Biochemist: The target is a carboxypeptidase regulatory-like domain-containing protein: MVNEITQQTSTIAVFLGQTQGNAALSGTFVVRSPSPGTFPLKGTVDTKGNFSFTVQQSAGQTPLVFYGTLQQGVYLVGHFCSSSTNTCSASTGYFTAGPKQ

The starting nanobody, numbered sequentially rather than by an antibody scheme, is: QVQLQESGGGLVQPGGSLRLSCSASGSTSNINLMGWYRQALGKQRELVANIYSGGSTEYIDSVKGRFTISRDNAKNMVYLQMNSLKPEDTAVYFCNALKRSSGNDGRAYEYWGQGTQVTVSS

Folding the sequences together gives this model.
Amino acid sequence: MVNEITQQTSTIAVFLGQTQGNAALSGTFVVRSPSPGTFPLKGTVDTKGNFSFTVQQSAGQTPLVFYGTLQQGVYLVGHFCSSSTNTCSASTGYFTAGPKQ
Amino acid sequence: QVQLQESGGGLVQPGGSLRLSCSASGSTSNINLMGWYRQALGKQRELVANIYSGGSTEYIDSVKGRFTISRDNAKNMVYLQMNSLKPEDTAVYFCNALKRSSGNDGRAYEYWGQGTQVTVSS
Repeated sequence: MVNEITQQTSTIAVFLGQTQGNAALSGTFVVRSPSPGTFPLKGTVDTKGNFSFTVQQSAGQTPLVFYGTLQQGVYLVGHFCSSSTNTCSASTGYFTAGPKQ
Repeated sequence: QVQLQESGGGLVQPGGSLRLSCSASGSTSNINLMGWYRQALGKQRELVANIYSGGSTEYIDSVKGRFTISRDNAKNMVYLQMNSLKPEDTAVYFCNALKRSSGNDGRAYEYWGQGTQVTVSS
């Protein structure tokens, strides 16, 4: 996860759950570095692999909105912004997340 | 609930070695990721190394080639072998674990140990 305005890099982990046959996503967004923390997320994914989810940060902070596409069926590739409306008018940066073993 | 207990910290001269251990107890199923963080006096806590349940590892650049993280899943243990220690490695080292809930709801829980002091000084 890279903020293209500040050039700050963050290490993240994303835990996702989905009700079978439902586009809704829920889960946990984990910042590993620089400032460790866990935050709830909620969003959607469509049948073409387009996803969007919102991360609720600490009280008083504007949520982060993440959006993009699944690559190779398993890798989240996309962008993010700060938004209280669950949509981005402009990207603040980019991120990737994939399964690791 | 998971409890983490670090051990193996101490005082060592530059160039020396220490091995840190972290024991996980309690509800230890579904721990996907364990890691070590460190916090030097007056600084923010920083990631040092991660290890995934399948054995994959990640390190910050400043410790690559000197530190090795390893995991014994049967014993619920994680280790940090620290070689070629430098004064800048002086910090409290914290064990960390991420546990996925048993449901498919995407919930995950983060657990921290109390920390063990590592001091590298001549």

Structural biologist: Every structure and effect here is predicted, and none is measured.

Biochemist: What happens to binding with phenylalanine in place of the binder's Gly106 and glutamate in place of Arg107?

Structural biologist: It likely drops sharply. Gly106 hydrogen-bonds through its backbone to target Thr28, which Arg107 only grazes. The variant has no reliable bound structure, but I infer that a ring fits poorly where the backbones come so close.

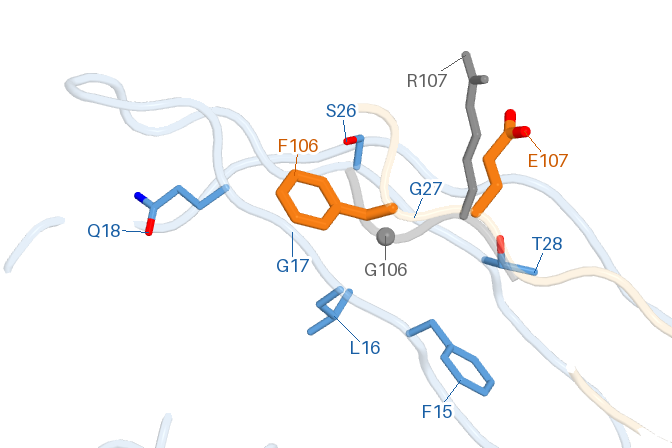
Phenylalanine in place of Gly106 and glutamate in place of Arg107 near target Ser26 and Thr28, with old side chains gray, new ones orange and target residues blue. Each close-up shows one of several predicted models, with close polar atoms joined by dashes; the text counts only contacts that most of the models share.

Biochemist: Would tryptophan in place of Gly54 and threonine in place of Ser56 disrupt binding?

Structural biologist: Yes, predicted binding is badly disrupted. Ser56 hydrogen-bonds to the backbone of the target's last residue, Gln101, which Gly54 brushes. No trustworthy complex emerges; added bulk or lost glycine flexibility may distort this CDR2 loop.

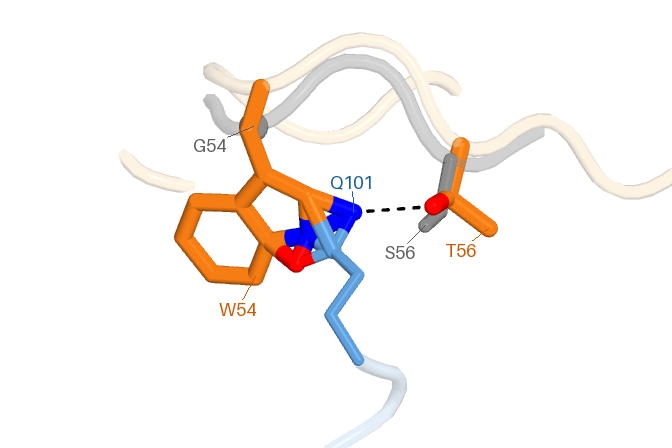
Tryptophan in place of Gly54 and threonine in place of Ser56, beside target Gln101.

Biochemist: Is isoleucine in place of Leu33, with valine in place of Leu98, a gain or a loss?

Structural biologist: A predicted gain, making this the best design so far. Ile33 keeps leucine's contact with target Arg32 and adds target Phe15. The shorter Val98 still rests on target Phe15 and Val30 but leaves Arg32. These beta-branched side chains may fit the hydrophobic patch better, though I cannot credit either alone. Elsewhere, binder Leu47 meets target Ser33, while binder Tyr52 leaves target Gln101, and hydrogen bonds from binder Tyr37 and Arg100 to the target's Arg32 side chain and Leu16 backbone disappear.

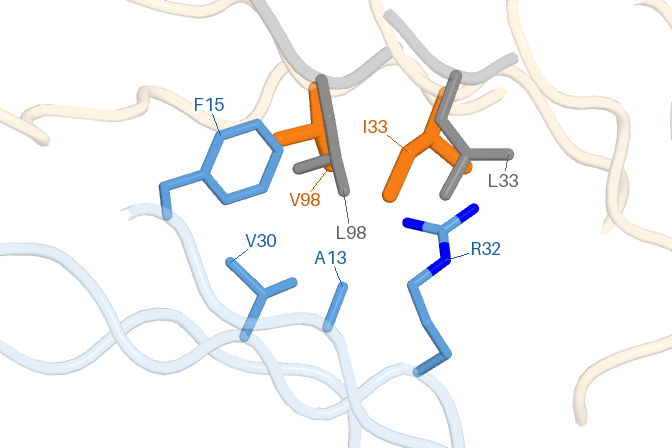
Isoleucine in place of Leu33 and valine in place of Leu98, near target Phe15, Val30 and Arg32.

Biochemist: On that design, is arginine in place of Ser56, with aspartate in place of Asn96 and glutamine in place of Asn104, harmful or helpful?

Structural biologist: Helpful, by prediction, and this becomes the best design so far. Asp96 turns a hydrogen bond with target Arg32 into a salt bridge. Arg56 keeps the backbone pairing with target Gln101 and lies against it, though close to the like charge of target Lys100. Gln104 loses asparagine's backbone bond to target Gln18. Binder Arg100 and Asp105 gain hydrogen bonds to target Leu16 and Ser26, while binder Glu110 leaves target Thr38. The salt bridge is a plausible cause, but its effect is not isolated.

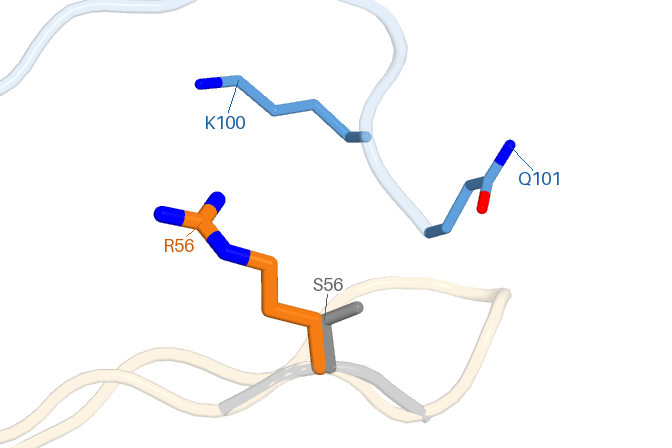
Arginine in place of Ser56, beside target Lys100 and Gln101.

Biochemist: Do tryptophan in place of Asn50, leucine in place of Asp105 and methionine in place of Gly106 make that a weaker binder?

Structural biologist: Yes, it is predicted to be much weaker. The original residues hydrogen-bond to target Arg32, Ser26 and Thr28, respectively. The variant cannot be placed with confidence, perhaps because large hydrophobic groups crowd these polar contacts.

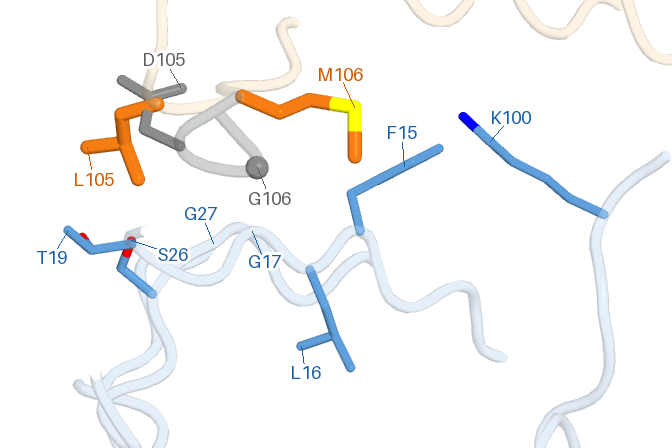
Leucine in place of Asp105 and methionine in place of Gly106, near target Gly17 and Ser26.

Biochemist: What happens with glutamine in place of both Asn50 and Asp96, and lysine in place of Glu110?

Structural biologist: Binding likely falls steeply. All the original residues engage target Arg32, Asn50 by a hydrogen bond and the acids by salt bridges. The new contacts are uncertain, but removing negative charges and adding a positive one should suit that arginine poorly.

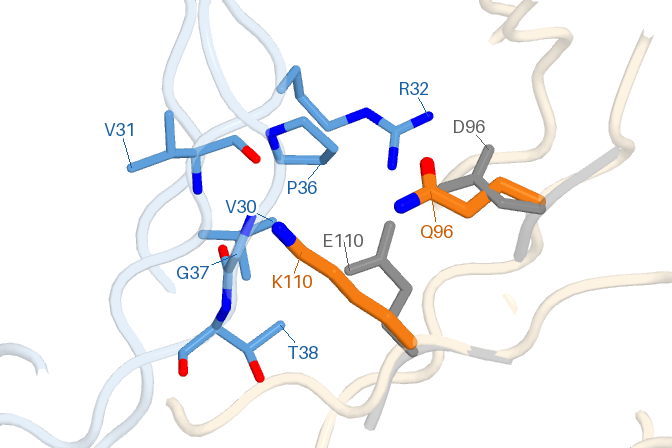
Glutamine in place of Asp96 and lysine in place of Glu110, overlaid on the earlier pose near target Arg32 and Thr38.

Biochemist: Would asparagine in place of Gly106 and aspartate in place of Glu110 disrupt binding?

Structural biologist: Yes, modelled binding is weaker. Asp110 keeps the salt bridge to target Arg32. Asn106 gains contacts with target Gly17 and Ser26 and still bonds to Thr28, but no longer backbone to backbone. Binder Asp105 also loses its bond to Ser26. The new contacts apparently fail to repay the lost backbone bonds.

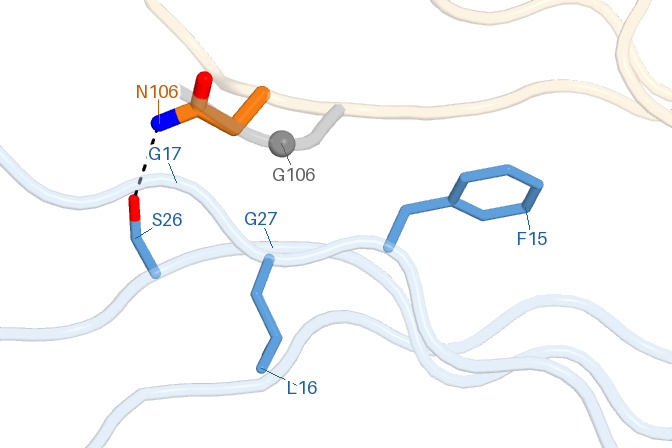
Asparagine in place of Gly106, near target Gly17 and Ser26.

Biochemist: Is lysine in place of Ile33, with aspartate in place of Tyr52 and glycine in place of Ala108, harmful or helpful?

Structural biologist: Very harmful, the prediction suggests. Ile33 and Ala108 both touch target Phe15, and Tyr52 leans on target Lys100. There is no dependable new structure, but each replacement removes nonpolar surface that probably supports this packing.

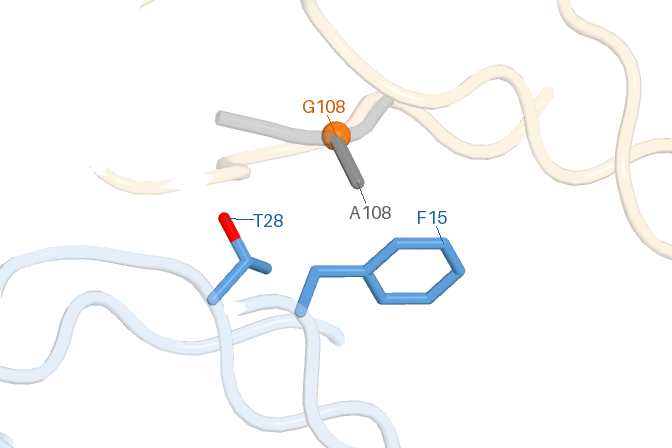
Glycine in place of Ala108, overlaid on the earlier pose beside target Phe15 and Thr28.

Biochemist: Is methionine in place of Ile33, with aspartate in place of Gly35, a gain or a loss?

Structural biologist: A large predicted loss. Met33 keeps the contacts with target Phe15 and Arg32, and Asp35 forms a salt bridge to Arg32, which glycine hardly reaches. But binder Asp96 and Glu110 lose their bridges, and Val98 leaves target Val30. New contacts from binder Tyr52 to target Arg32 and Gln101, and from Glu110 to target Thr38, seem not to compensate. The added acid may simply displace the arginine's existing partners.

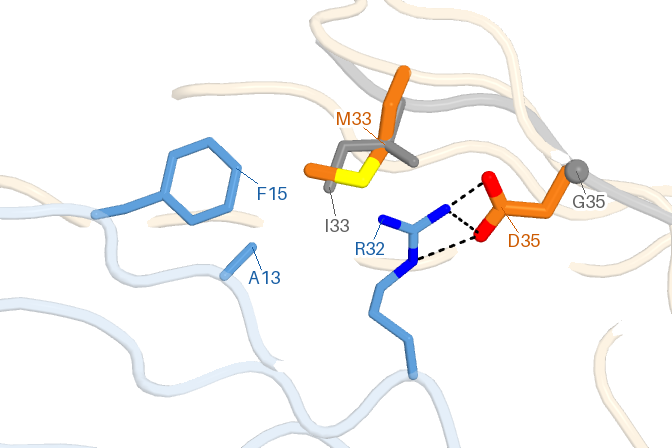
Methionine in place of Ile33 and aspartate in place of Gly35, near target Phe15 and Arg32.

Biochemist: Do phenylalanine in place of both Tyr52 and Asp96, and tyrosine in place of Arg56, weaken binding?

Structural biologist: Yes, it is expected to be far weaker. Tyr52 and Arg56 lie against target Lys100 and Gln101, while Asp96 pairs with target Arg32. No convincing complex results. I suspect the ring at 96, which trades a complementary charge for bulk.

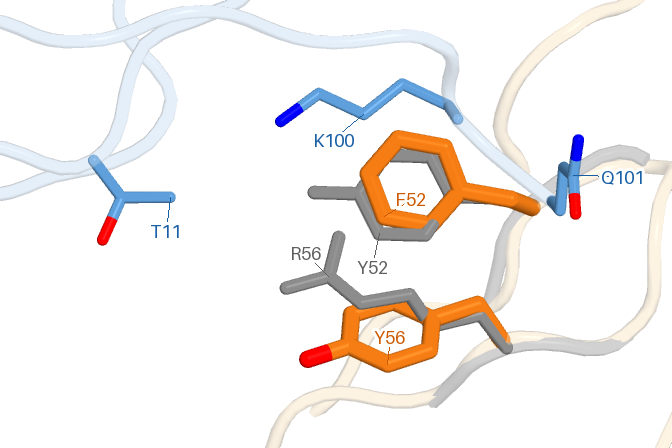
Phenylalanine in place of Tyr52 and tyrosine in place of Arg56, overlaid on the earlier pose near target Lys100 and Gln101.

Biochemist: What happens with aspartate in place of Tyr52, asparagine in place of Asp96 and serine in place of Gln104?

Structural biologist: Binding likely goes far down, with no clear bound arrangement. Gln104 only skims target Gly17 and Gln18. Asn96 gives up the charge facing target Arg32, yet earlier designs dock with asparagine there. That casts suspicion on losing the Tyr52 ring against target Lys100, even for an acid.

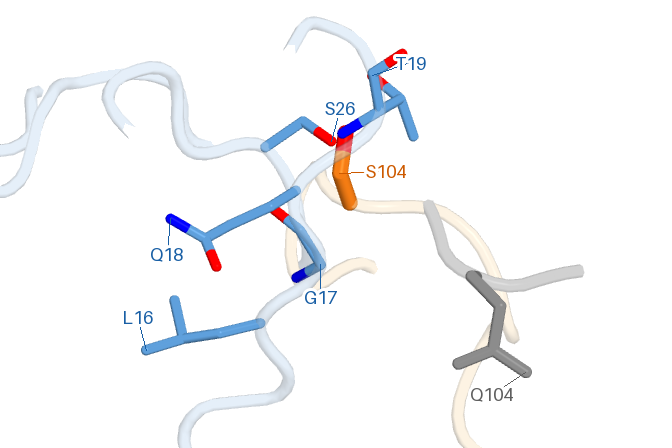
Serine in place of Gln104, overlaid on the earlier pose near target Gly17 and Gln18.

Biochemist: Would tyrosine in place of Asn50 and asparagine in place of Ala108 disrupt binding?

Structural biologist: Yes, severely, in the prediction. Asn50 hydrogen-bonds to target Arg32, and Ala108 nestles against target Phe15 and Thr28. Both sites may lack room for larger residues, though the variant's placement is too uncertain to tell.

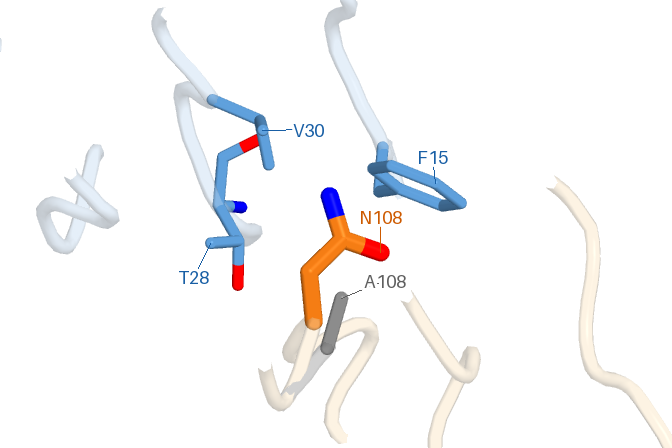
Asparagine in place of Ala108, overlaid on the earlier pose near target Phe15, Thr28 and Val30.

Biochemist: Is arginine in place of the binder's Asn32, with proline in place of Ala108, a gain or a loss?

Structural biologist: A heavy computed loss. Both original residues touch target Phe15, and Ala108's backbone hydrogen-bonds to target Thr28. Proline restricts the backbone and lacks an amide hydrogen, so it might break that bond, but no reliable structure confirms this.

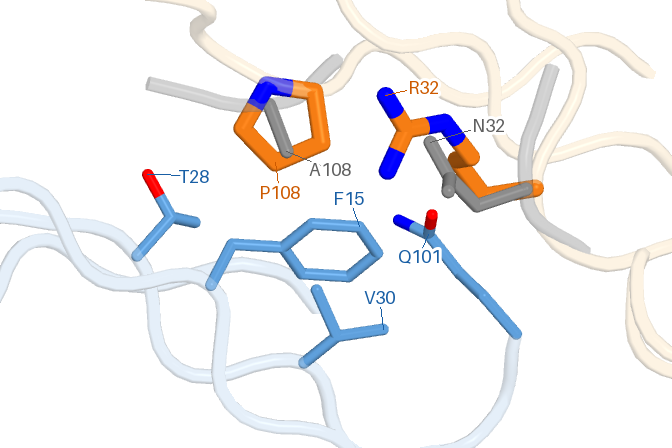
Arginine in place of Asn32 and proline in place of Ala108, near target Phe15 and Thr28.

Biochemist: Is alanine in place of Gly35, with lysine in place of both Arg56 and Gly106, harmful or helpful?

Structural biologist: Very harmful, as modelled. Gly35 sits at the edge of target Arg32, while Arg56 and Gly106 pair with the backbones of target Gln101 and Thr28. The new contacts are unresolved. Every variant replacing Gly106 fares worse, suggesting a need for glycine, although none changes it alone.

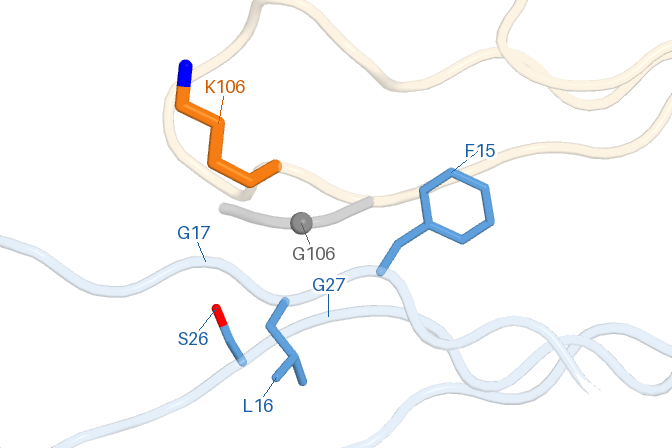
Lysine in place of Gly106, near target Gly17, Ser26 and Gly27.

Biochemist: Do arginine in place of Gly54, glycine in place of Arg100 and leucine in place of Arg107 make a weaker binder?

Structural biologist: No, predicted binding is about unchanged, and the best design so far stays. Gly100 gives up arginine's bond to target Leu16 and most of its contact with target Phe15. Leu107, like arginine, scarcely meets target Thr28. Meanwhile, Arg54 and binder Gly55 gain backbone bonds to target Gln101. Binder Asn32 takes over from Tyr52 against target Lys100, and Arg56's charge is no longer close to it. Gains and losses may cancel.

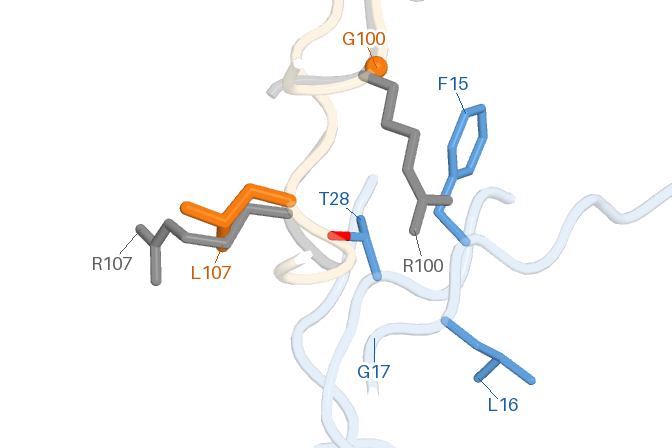
Glycine in place of Arg100 and leucine in place of Arg107, near target Phe15, Leu16 and Thr28.

Biochemist: What happens with arginine in place of Gly35 and phenylalanine in place of Tyr52?

Structural biologist: Binding likely declines greatly. Phenylalanine retains the ring that meets target Lys100, though not the hydroxyl, while arginine puts bulk and positive charge where glycine borders target Arg32. Without a credible complex, crowding and repulsion remain inferences.

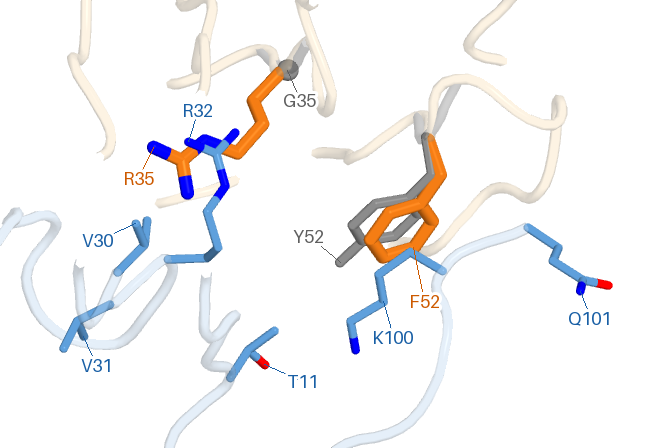
Arginine in place of Gly35 and phenylalanine in place of Tyr52, overlaid on the earlier pose near target Arg32 and Lys100.

Biochemist: Which design is best overall?

Structural biologist: The one carrying Ile33, Arg56, Asp96, Val98 and Gln104. It is predicted to be far better than the start, with moderate confidence in its interface: QVQLQESGGGLVQPGGSLRLSCSASGSTSNINIMGWYRQALGKQRELVANIYSGGRTEYIDSVKGRFTISRDNAKNMVYLQMNSLKPEDTAVYFCDAVKRSSGQDGRAYEYWGQGTQVTVSS

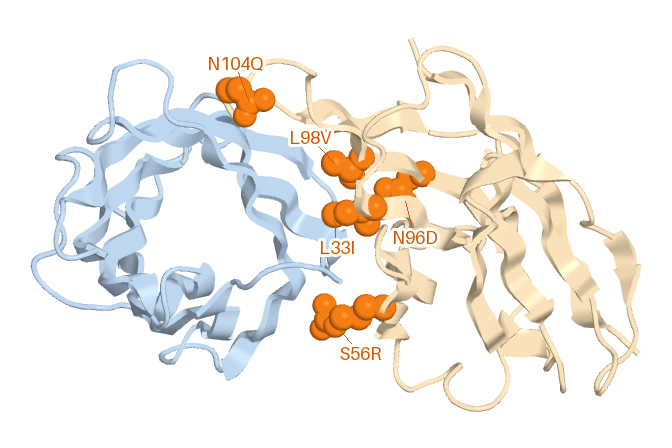
The final complex, with the target pale blue, the binder pale orange and side chains that differ from the start as orange spheres.

Biochemist: What does this target want from a binder?

Structural biologist: The predictions favor surrounding target Arg32 with acids at binder positions 96 and 110 and a small hydrogen-bonding residue at 50. Around target Phe15 and Val30, they favor compact hydrophobic residues: Ile33, Val98 and Ala108. They also favor backbone pairing from Gly106 to target Thr28 and from position 56 to target Gln101, with Tyr52 against target Lys100. Binder Tyr37 and Trp112 cover target Pro36, though no variant tests them.

They disfavor side chains at 106, bulk at 50 or 108, charge at 35 and stripping the acids around target Arg32. Because the replacements come in groups, each single-position preference remains an inference.